Scientist: The binder covers a surface of the perlucin-like protein from Mytilus that takes in the loop near its amino terminus, a strand with the acidic loop after it, and the end of a helix.

The target is: MQTDSKWGIYEPEKACPNDWDLFQSYCYYFSVDESNWTDSKSSCQNQESMLAEVVSTEQLAFLTTKAGEYGSKFYFLGGSDIVTEGEWIWTTSRTNFTVTNWTPSAPSDDKGKENCLEMRKGAGYQWNDVHCDKNKTYICQRPLL

The starting minibinder, 73 residues long, is: EVDYDDLTREERREFRRFLKQLRRELYEKASSPEEYEEKLKEMRQNLDETFEEFLKELRRKKGLRGRRRRRRR

Modelled complex:
Amino acid sequence: MQTDSKWGIYEPEKACPNDWDLFQSYCYYFSVDESNWTDSKSSCQNQESMLAEVVSTEQLAFLTTKAGEYGSKFYFLGGSDIVTEGEWIWTTSRTNFTVTNWTPSAPSDDKGKENCLEMRKGAGYQWNDVHCDKNKTYICQRPLL
Amino acid sequence: EVDYDDLTREERREFRRFLKQLRRELYEKASSPEEYEEKLKEMRQNLDETFEEFLKELRRKKGLRGRRRRRRR
């Protein structure tokens, strides 16, 4: 029985909502809106998702590739060191970073006010710490289904 | 001199749909999975051109919408 796949390989693209991208067992939303970090996190939660948390090099590569395709200058991710300065955690899972992609000069702790994690287009979507009150686009993730 | 960050919220959604359509067209034209992946790689290496094609289509669409709403000059 043939599916929509031209080469007999089924693509489960319909498993994610419209405007979300499938990767492995998750759907990802690259926002078109800009919000501060807290409102970005709430926006993801309102969509039954969470700010993206990077736990594998494959996931990192996927997010970097899609960020480049969509082209926003910045994307918030779900990492922060607001609880303990210098100790970066994924705030929803409450786990330490095991995969990172910091720019060579980041994270910076010069002001103690740059407590939120972003990807930066100008650095090839490497990671930077930024003021949580800045308005950026953001990435949500949710489990498939 | 328009870039992605100058787009409105809806125009950004339109750009995503444009990319999805473009990937579908590359898929339909490819004769093998390997050719499809090669064409995707080429598209990703030419994102500025892809964005300019989108801007052309966006301007054409706005012109058509304007003509339908305006019966007379």

How do they fit together?

Colleague: The structures and binding effects here are all computed predictions, not measurements. The binder's first helix runs from target Val32, Asp33 and Glu34, past Phe30 and Tyr70, to Lys6 and Trp7. Its second helix also meets target Trp7, and all three helices reach target Glu69. Each mutant is compared with its parent, the best design so far.

Scientist: Binder Arg16, in the first helix, lies against target Phe30, Val32 and Tyr70 and hydrogen bonds to the backbone of Phe30 and Ser31. Is Arg16His likely to harm binding?

Colleague: No, it is predicted to help, and this mutant becomes the parent. Histidine keeps target Phe30 and Tyr70 but gives up the hydrogen bonds, while binder Arg23 gains salt bridges to target Glu13 and Asp21. A compact ring may suit the space beside those two aromatics.

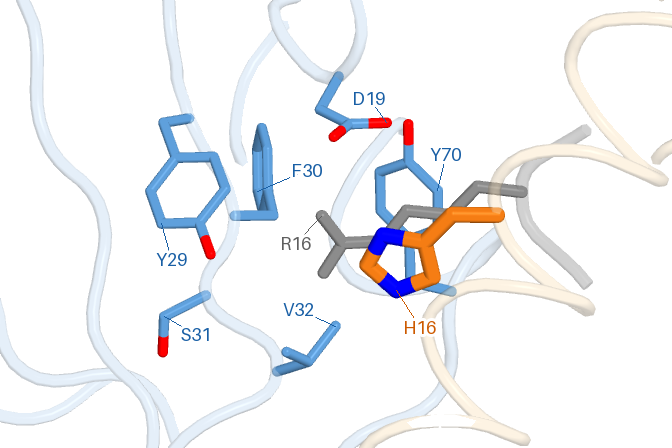
Arg16His beside target Phe30, Val32 and Tyr70, with the old side chain gray, the new one orange and target residues blue. Throughout, dashed lines are the polar contacts of just the one model drawn; the discussion ignores those that don't recur across predictions.

Scientist: Arg24, on the same binder helix, rests against target Glu13. Does Arg24Tyr weaken or strengthen binding?

Colleague: It weakens predicted binding greatly, and no reliable bound arrangement emerges. Replacing a flexible, positive side chain with a neutral ring may cost attraction to that glutamate.

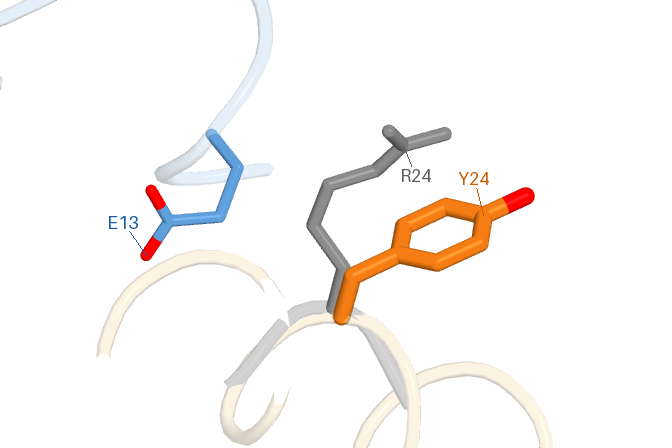
Arg24Tyr near target Glu13, overlaid on the parent's pose.

Scientist: Binder His16 touches target Phe30 and Tyr70, and binder Lys29, ending the first helix, grazes target Lys6. What happens with His16Tyr and Lys29Gln?

Colleague: Predicted binding deteriorates sharply, leaving no dependable placement. Tyrosine may be too large for the site, though the two substitutions cannot be separated here.

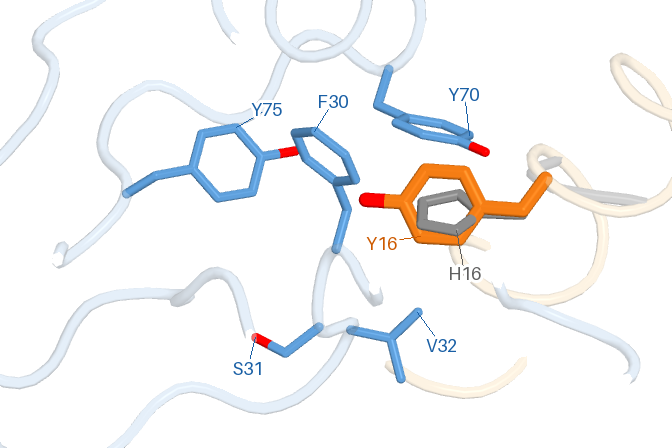
His16Tyr near target Phe30, Val32 and Tyr70, overlaid on the parent's pose.

Scientist: In the binder's loops, Asp5 hydrogen bonds to target Ser72 and the backbone of Lys73, and Ser32 brushes target Trp7. With Asp5Glu and Ser32Ile, would the binder hold on more firmly?

Colleague: No, far less firmly in the prediction, and its position becomes uncertain. The longer glutamate could misalign those hydrogen bonds, or isoleucine could disturb its own loop.

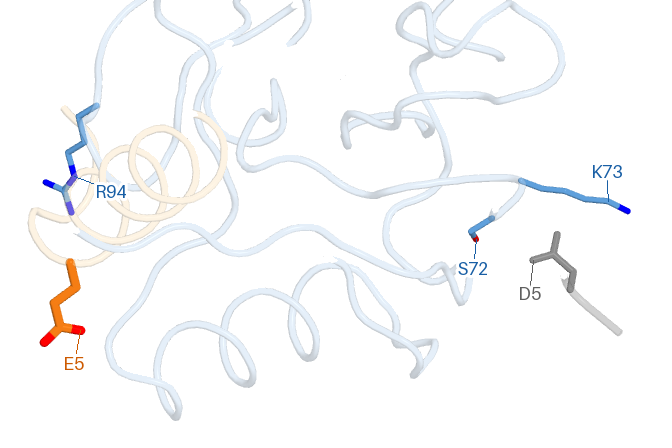
Asp5Glu near target Ser72 and Lys73, overlaid on the parent's pose.

Scientist: Binder Lys20, in the first helix, leans on target Glu13. In your opinion, does Lys20Arg push affinity up or down?

Colleague: Predicted affinity goes far down, with no trustworthy pose. The charge is unchanged, so arginine's broader tip may fit poorly, but the contacts do not settle it.

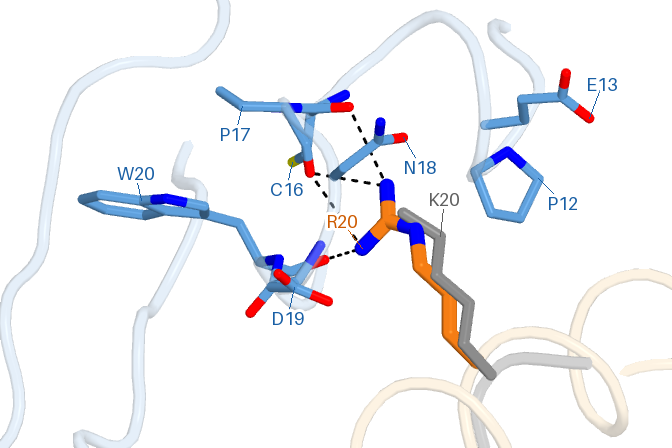
Lys20Arg with target Glu13, Asp19 and Trp20.

Scientist: Back at binder His16, against target Phe30 and Tyr70, is His16Trp an upgrade?

Colleague: No, a large predicted downgrade, without a convincing complex. This substitution comes alone, which supports the idea that a bigger ring is hard to accommodate there.

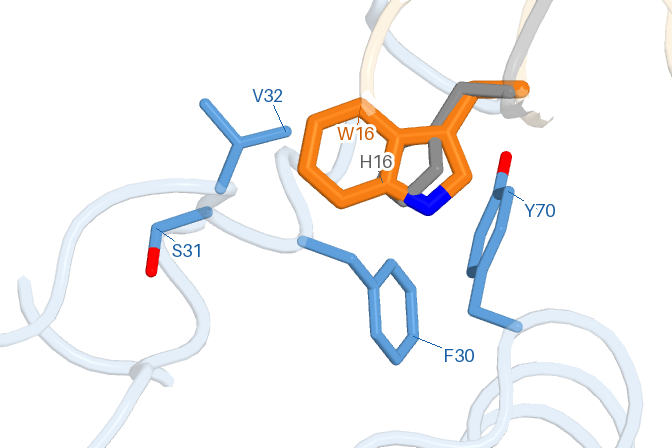
His16Trp near target Phe30 and Tyr70, overlaid on the parent's pose.

Scientist: In the binder's first helix, Arg12 forms a salt bridge with target Glu34 and hydrogen bonds to the backbone of Val32. Binder Glu28 bonds through its backbone to target Lys6 and sits near Glu11. Are Arg12Glu and Glu28Asn together likely to be harmful?

Colleague: Yes, very harmful by the prediction, which cannot place the binder reliably. I suspect the charge reversal facing target Glu34, although Glu28Asn may contribute.

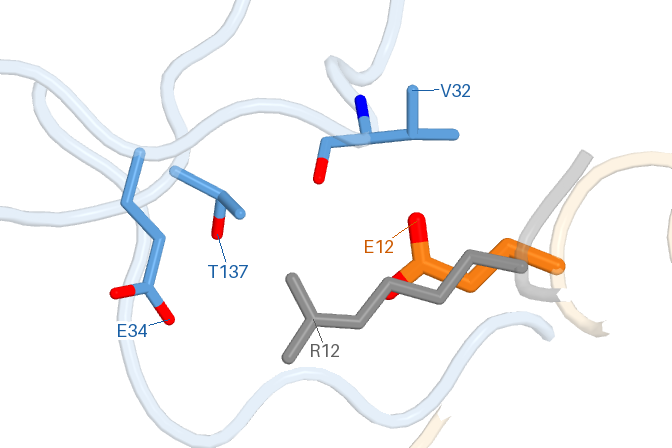
Arg12Glu near target Val32 and Glu34, overlaid on the parent's pose.

Scientist: Tyr4, in the binder's opening loop, covers target Tyr70, Gly71 and Ser72. Leu64, in its tail, has no lasting target contact. Do Tyr4Arg and Leu64Trp weaken or strengthen binding?

Colleague: They strengthen it in the model, and both carry forward. Arg4 hydrogen bonds to the backbone of target Gly68 and Glu69, despite the positive Lys121 nearby, while binder Trp64 finds no steady partner. Binder Asp5 trades its bond to target Ser72 for a salt bridge with Lys121, binder Arg17 pairs with target Asp19, and binder His16 bonds to the backbone of target Phe30. Arginine plausibly suits the carbonyls at the target helix's end, but neither substitution can be credited alone.

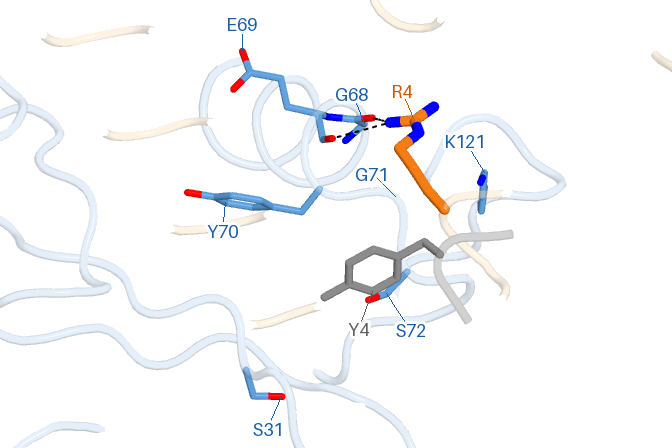
Tyr4Arg with target Gly68, Glu69, Tyr70 and Lys121.

Scientist: In the first helix, binder Leu19 contacts target Glu69 and Tyr70. Binder Arg23 forms salt bridges with target Glu13, Asp21 and Glu69 and hydrogen bonds to Tyr70. What happens with Leu19Ile and Arg23Lys?

Colleague: Binding is expected to improve, making this the parent. Ile19 keeps target Tyr70, and Lys23 retains only the bridge to target Glu69, which it also lies against. Binder Lys20 takes over target Asp21, and binder Met43 meets target Glu69. The pair may let neighbouring side chains settle better, though each one's share is unknown.

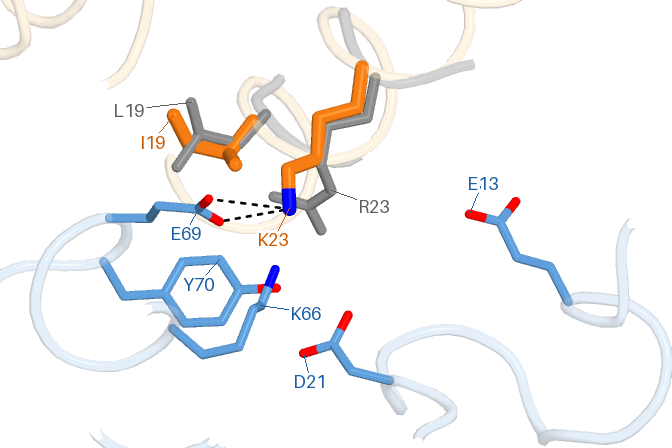
Leu19Ile and Arg23Lys with target Asp21, Glu69 and Tyr70.

Scientist: Binder Tyr27, late in the first helix, sits against target Lys6, Trp7 and Glu11, with backbone hydrogen bonding to Lys6. Would Tyr27Arg give a firmer hold?

Colleague: No, the predicted hold is much weaker. Arginine forms a salt bridge with target Asp4 and still touches Trp7, but loses Lys6. The binder shifts, and its Arg9 stops resting on target Val32 and Asp33. Tyrosine's ring may help keep the whole helix in register.

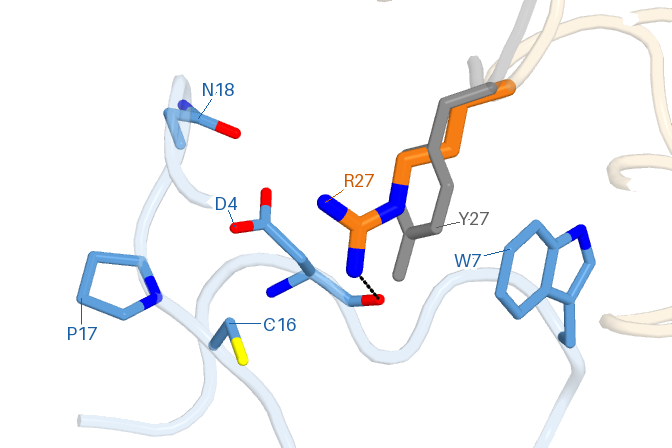
Tyr27Arg near target Asp4 and Trp7, with the parent overlaid on the mutant's pose.

Scientist: Binder Ser32, in the loop after that helix, only skims target Trp7. Would you expect Ser32Thr to move affinity up or down?

Colleague: Neither direction, the prediction suggests, so the parent stays. Threonine remains just as peripheral, which may be why its extra methyl matters little, although binder Tyr27 gains a hydrogen bond to target Ser5.

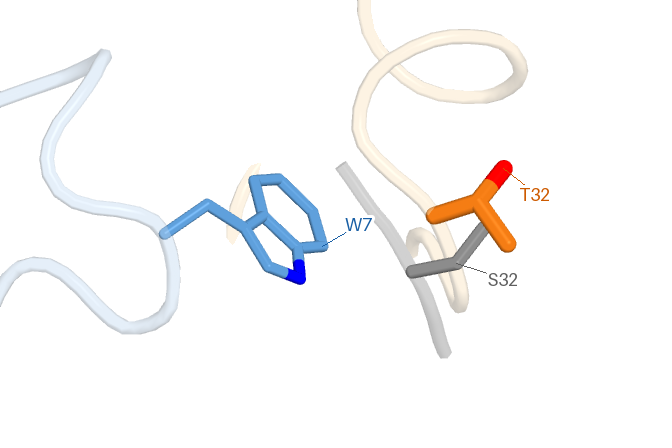
Ser32Thr beside target Trp7.

Scientist: Binder Phe15, in the first helix, lies against target Tyr70. Is Phe15His an upgrade?

Colleague: Yes, a predicted upgrade, and it is kept. Histidine touches the same tyrosine, so the contacts do not explain the gain. Perhaps a smaller, polar ring better suits the exposed backbone nearby.

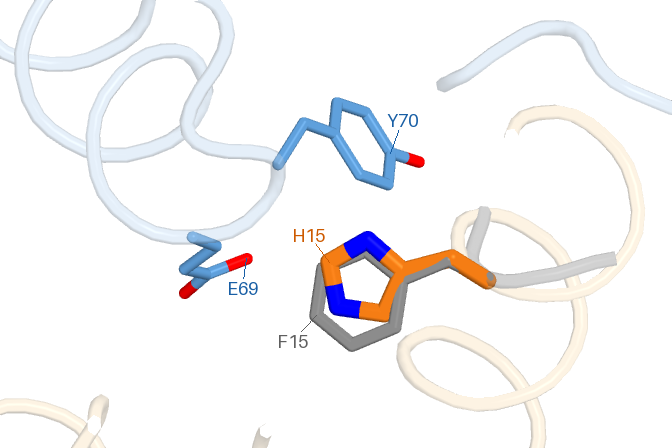
Phe15His beside target Glu69 and Tyr70.

Scientist: Binder His16 now contacts target Phe30 and Tyr70 and bonds to the backbone of Phe30. Is His16Arg likely to be harmful in this parent?

Colleague: Yes, the predicted harm is large. Arginine bonds to the backbone of target Phe30 and Ser31 and touches Val32 and Tyr70, but loses the packing against Phe30. Binder Lys23 also stops lying against target Glu69. A compact fit seems to count for more than added hydrogen bonding.

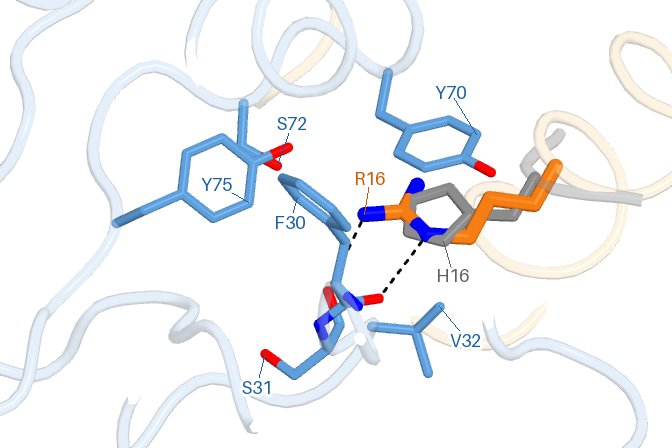
His16Arg with target Phe30, Ser31, Val32 and Tyr70.

Scientist: Binder Ser31, another loop residue, hardly reaches target Trp7. Does Ser31Ala weaken or strengthen binding?

Colleague: Neither; modelled binding is steady, and the parent is retained. Alanine makes the same glancing contact, suggesting that the hydroxyl contributes little.

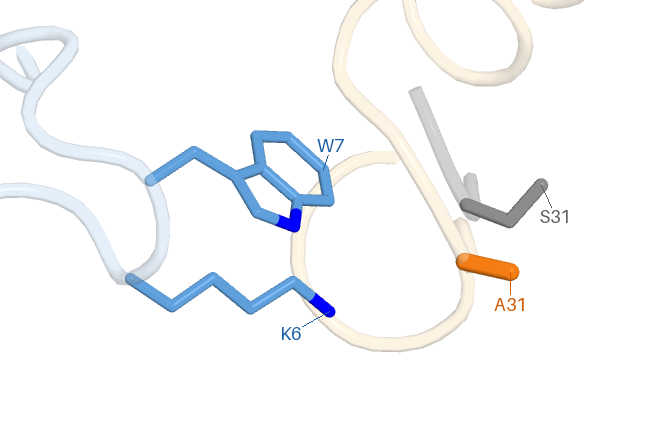
Ser31Ala near target Lys6 and Trp7.

Scientist: Binder Arg12 still engages target Val32 and Glu34, and here also touches Thr137. What happens when the binder carries Arg12Asp?

Colleague: Computed binding deteriorates badly, with no credible pose. Aspartate is short and negative, so it probably forfeits the Val32 contacts and repels Glu34 on the target. That also fits the mutant containing Arg12Glu.

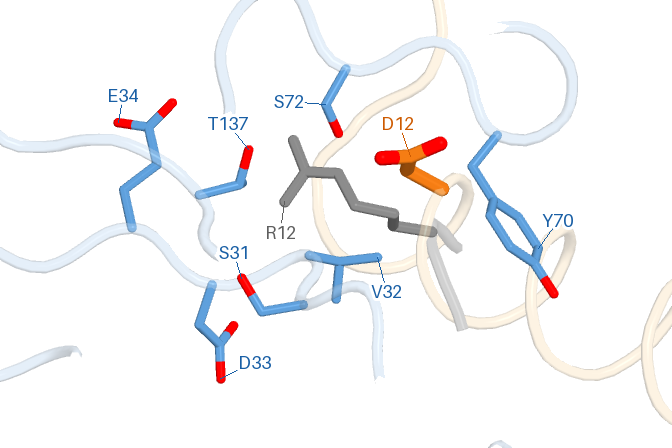
Arg12Asp with target Val32, Asp33, Glu34 and Thr137.

Scientist: Tyr36, in the binder's second helix, presses against target Trp7, which binder Ser31 just brushes. Would Ser31Pro with Tyr36Ala hold the target more firmly?

Colleague: No, much less firmly as modelled, and the binder has no clear seat. Alanine removes an aromatic partner for target Trp7, while proline may distort the loop. Either or both could be responsible.

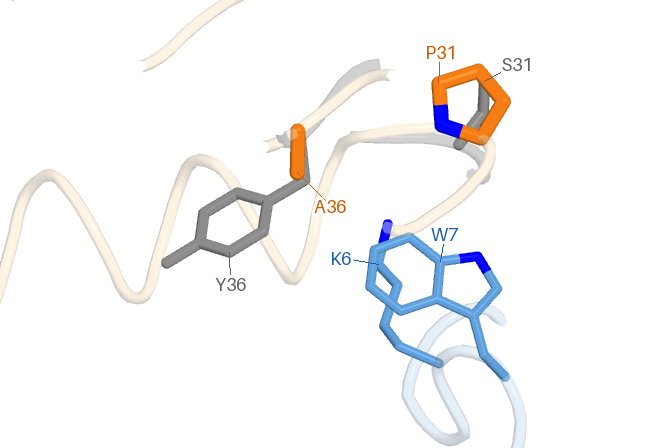
Ser31Pro and Tyr36Ala near target Lys6 and Trp7, overlaid on the parent's pose.

Scientist: In the current parent, binder Arg4 rests on target Gly71, near the like-charged Lys121. What is your view of Arg4Phe: affinity up or down?

Colleague: Up, by the prediction, and it becomes the parent. Phenylalanine covers target Gly71 and Ser72. Binder Asp3 gains a salt bridge to target Lys73, binder Asp5 regains its bond to target Ser72, and binder Ile19 reaches target Glu69. A neutral ring probably lies well on this loop while avoiding repulsion. The starting tyrosine covers it too, but the two rings are never compared directly.

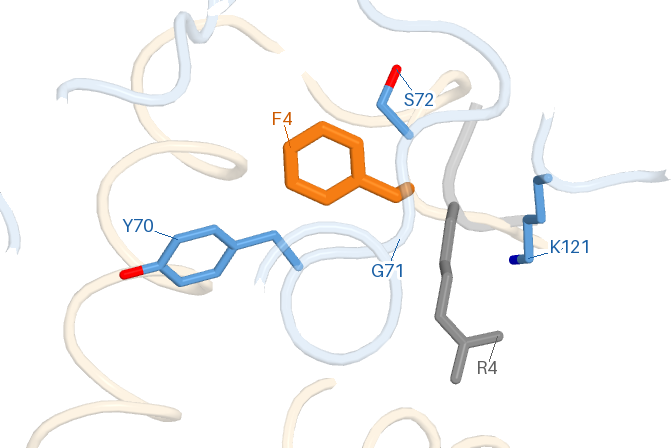
Arg4Phe with target Gly71, Ser72 and Lys121.

Scientist: Binder Asp3, in the opening loop, has that bridge to target Lys73, and binder Lys29 grazes target Lys6. Is Asp3Tyr with Lys29Glu an upgrade?

Colleague: No, more of a sidegrade in predicted binding, and neither is kept. Neither new residue contacts the target consistently. The bridge may be worth little, unless the two effects cancel.

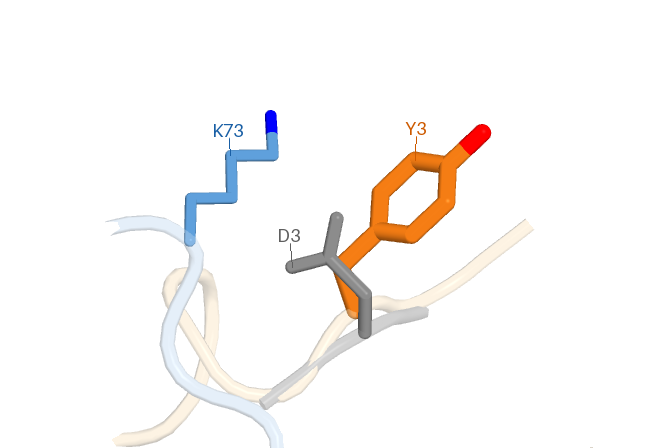
Asp3Tyr near target Lys73.

Scientist: Which design is best overall?

Colleague: The Arg4Phe mutant, predicted to bind far better than the starting design, with a confidently modelled interface. Relative to the start it carries Tyr4Phe, Phe15His, Arg16His, Leu19Ile, Arg23Lys and Leu64Trp.

Its sequence is: EVDFDDLTREERREHHRFIKQLKRELYEKASSPEEYEEKLKEMRQNLDETFEEFLKELRRKKGWRGRRRRRRR

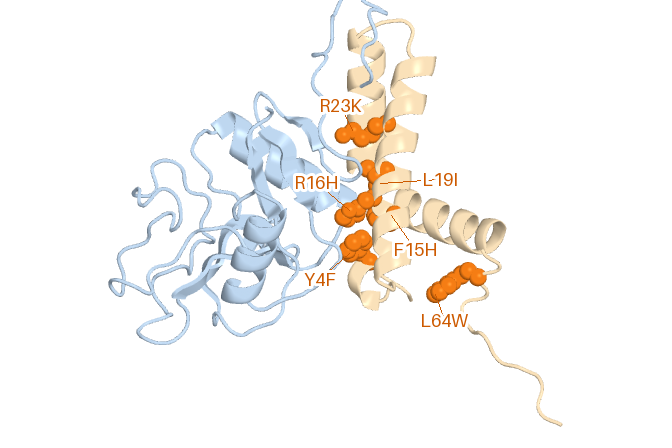
The whole final complex, with the target pale blue, the binder pale orange and side chains that differ from the start as orange spheres.

Scientist: So what does this target want from a binder?

Colleague: The predictions favor compact rings around target Phe30 and Tyr70, with histidine at binder positions 15 and 16. In the final design, His15 also hydrogen bonds to the backbone of target Tyr70. Binder Ile19 and Lys23, favored as a pair, join Met43, Arg44 and Leu47 around target Glu69.

The target's acidic residues call for positive partners: binder Arg9 for Asp33, Arg12 for Glu34, Arg17 for Asp19 and Lys20 for Asp21, though positions 9 and 17 are untested. Aromatics are favored at both ends, with binder Phe4 over target Gly71 and Ser72, and binder Tyr27 and Tyr36 against target Trp7.

On the binder, the predictions argue against an acid at 12, larger side chains at 16, arginine at 20 or 27, and tyrosine at 24. Changing Asp5 or Tyr36 looks risky, on the evidence of paired substitutions only, while small changes at 31 and 32 appear tolerated. Throughout, they favor a side chain that fits its site over one that merely adds a hydrogen bond or salt bridge.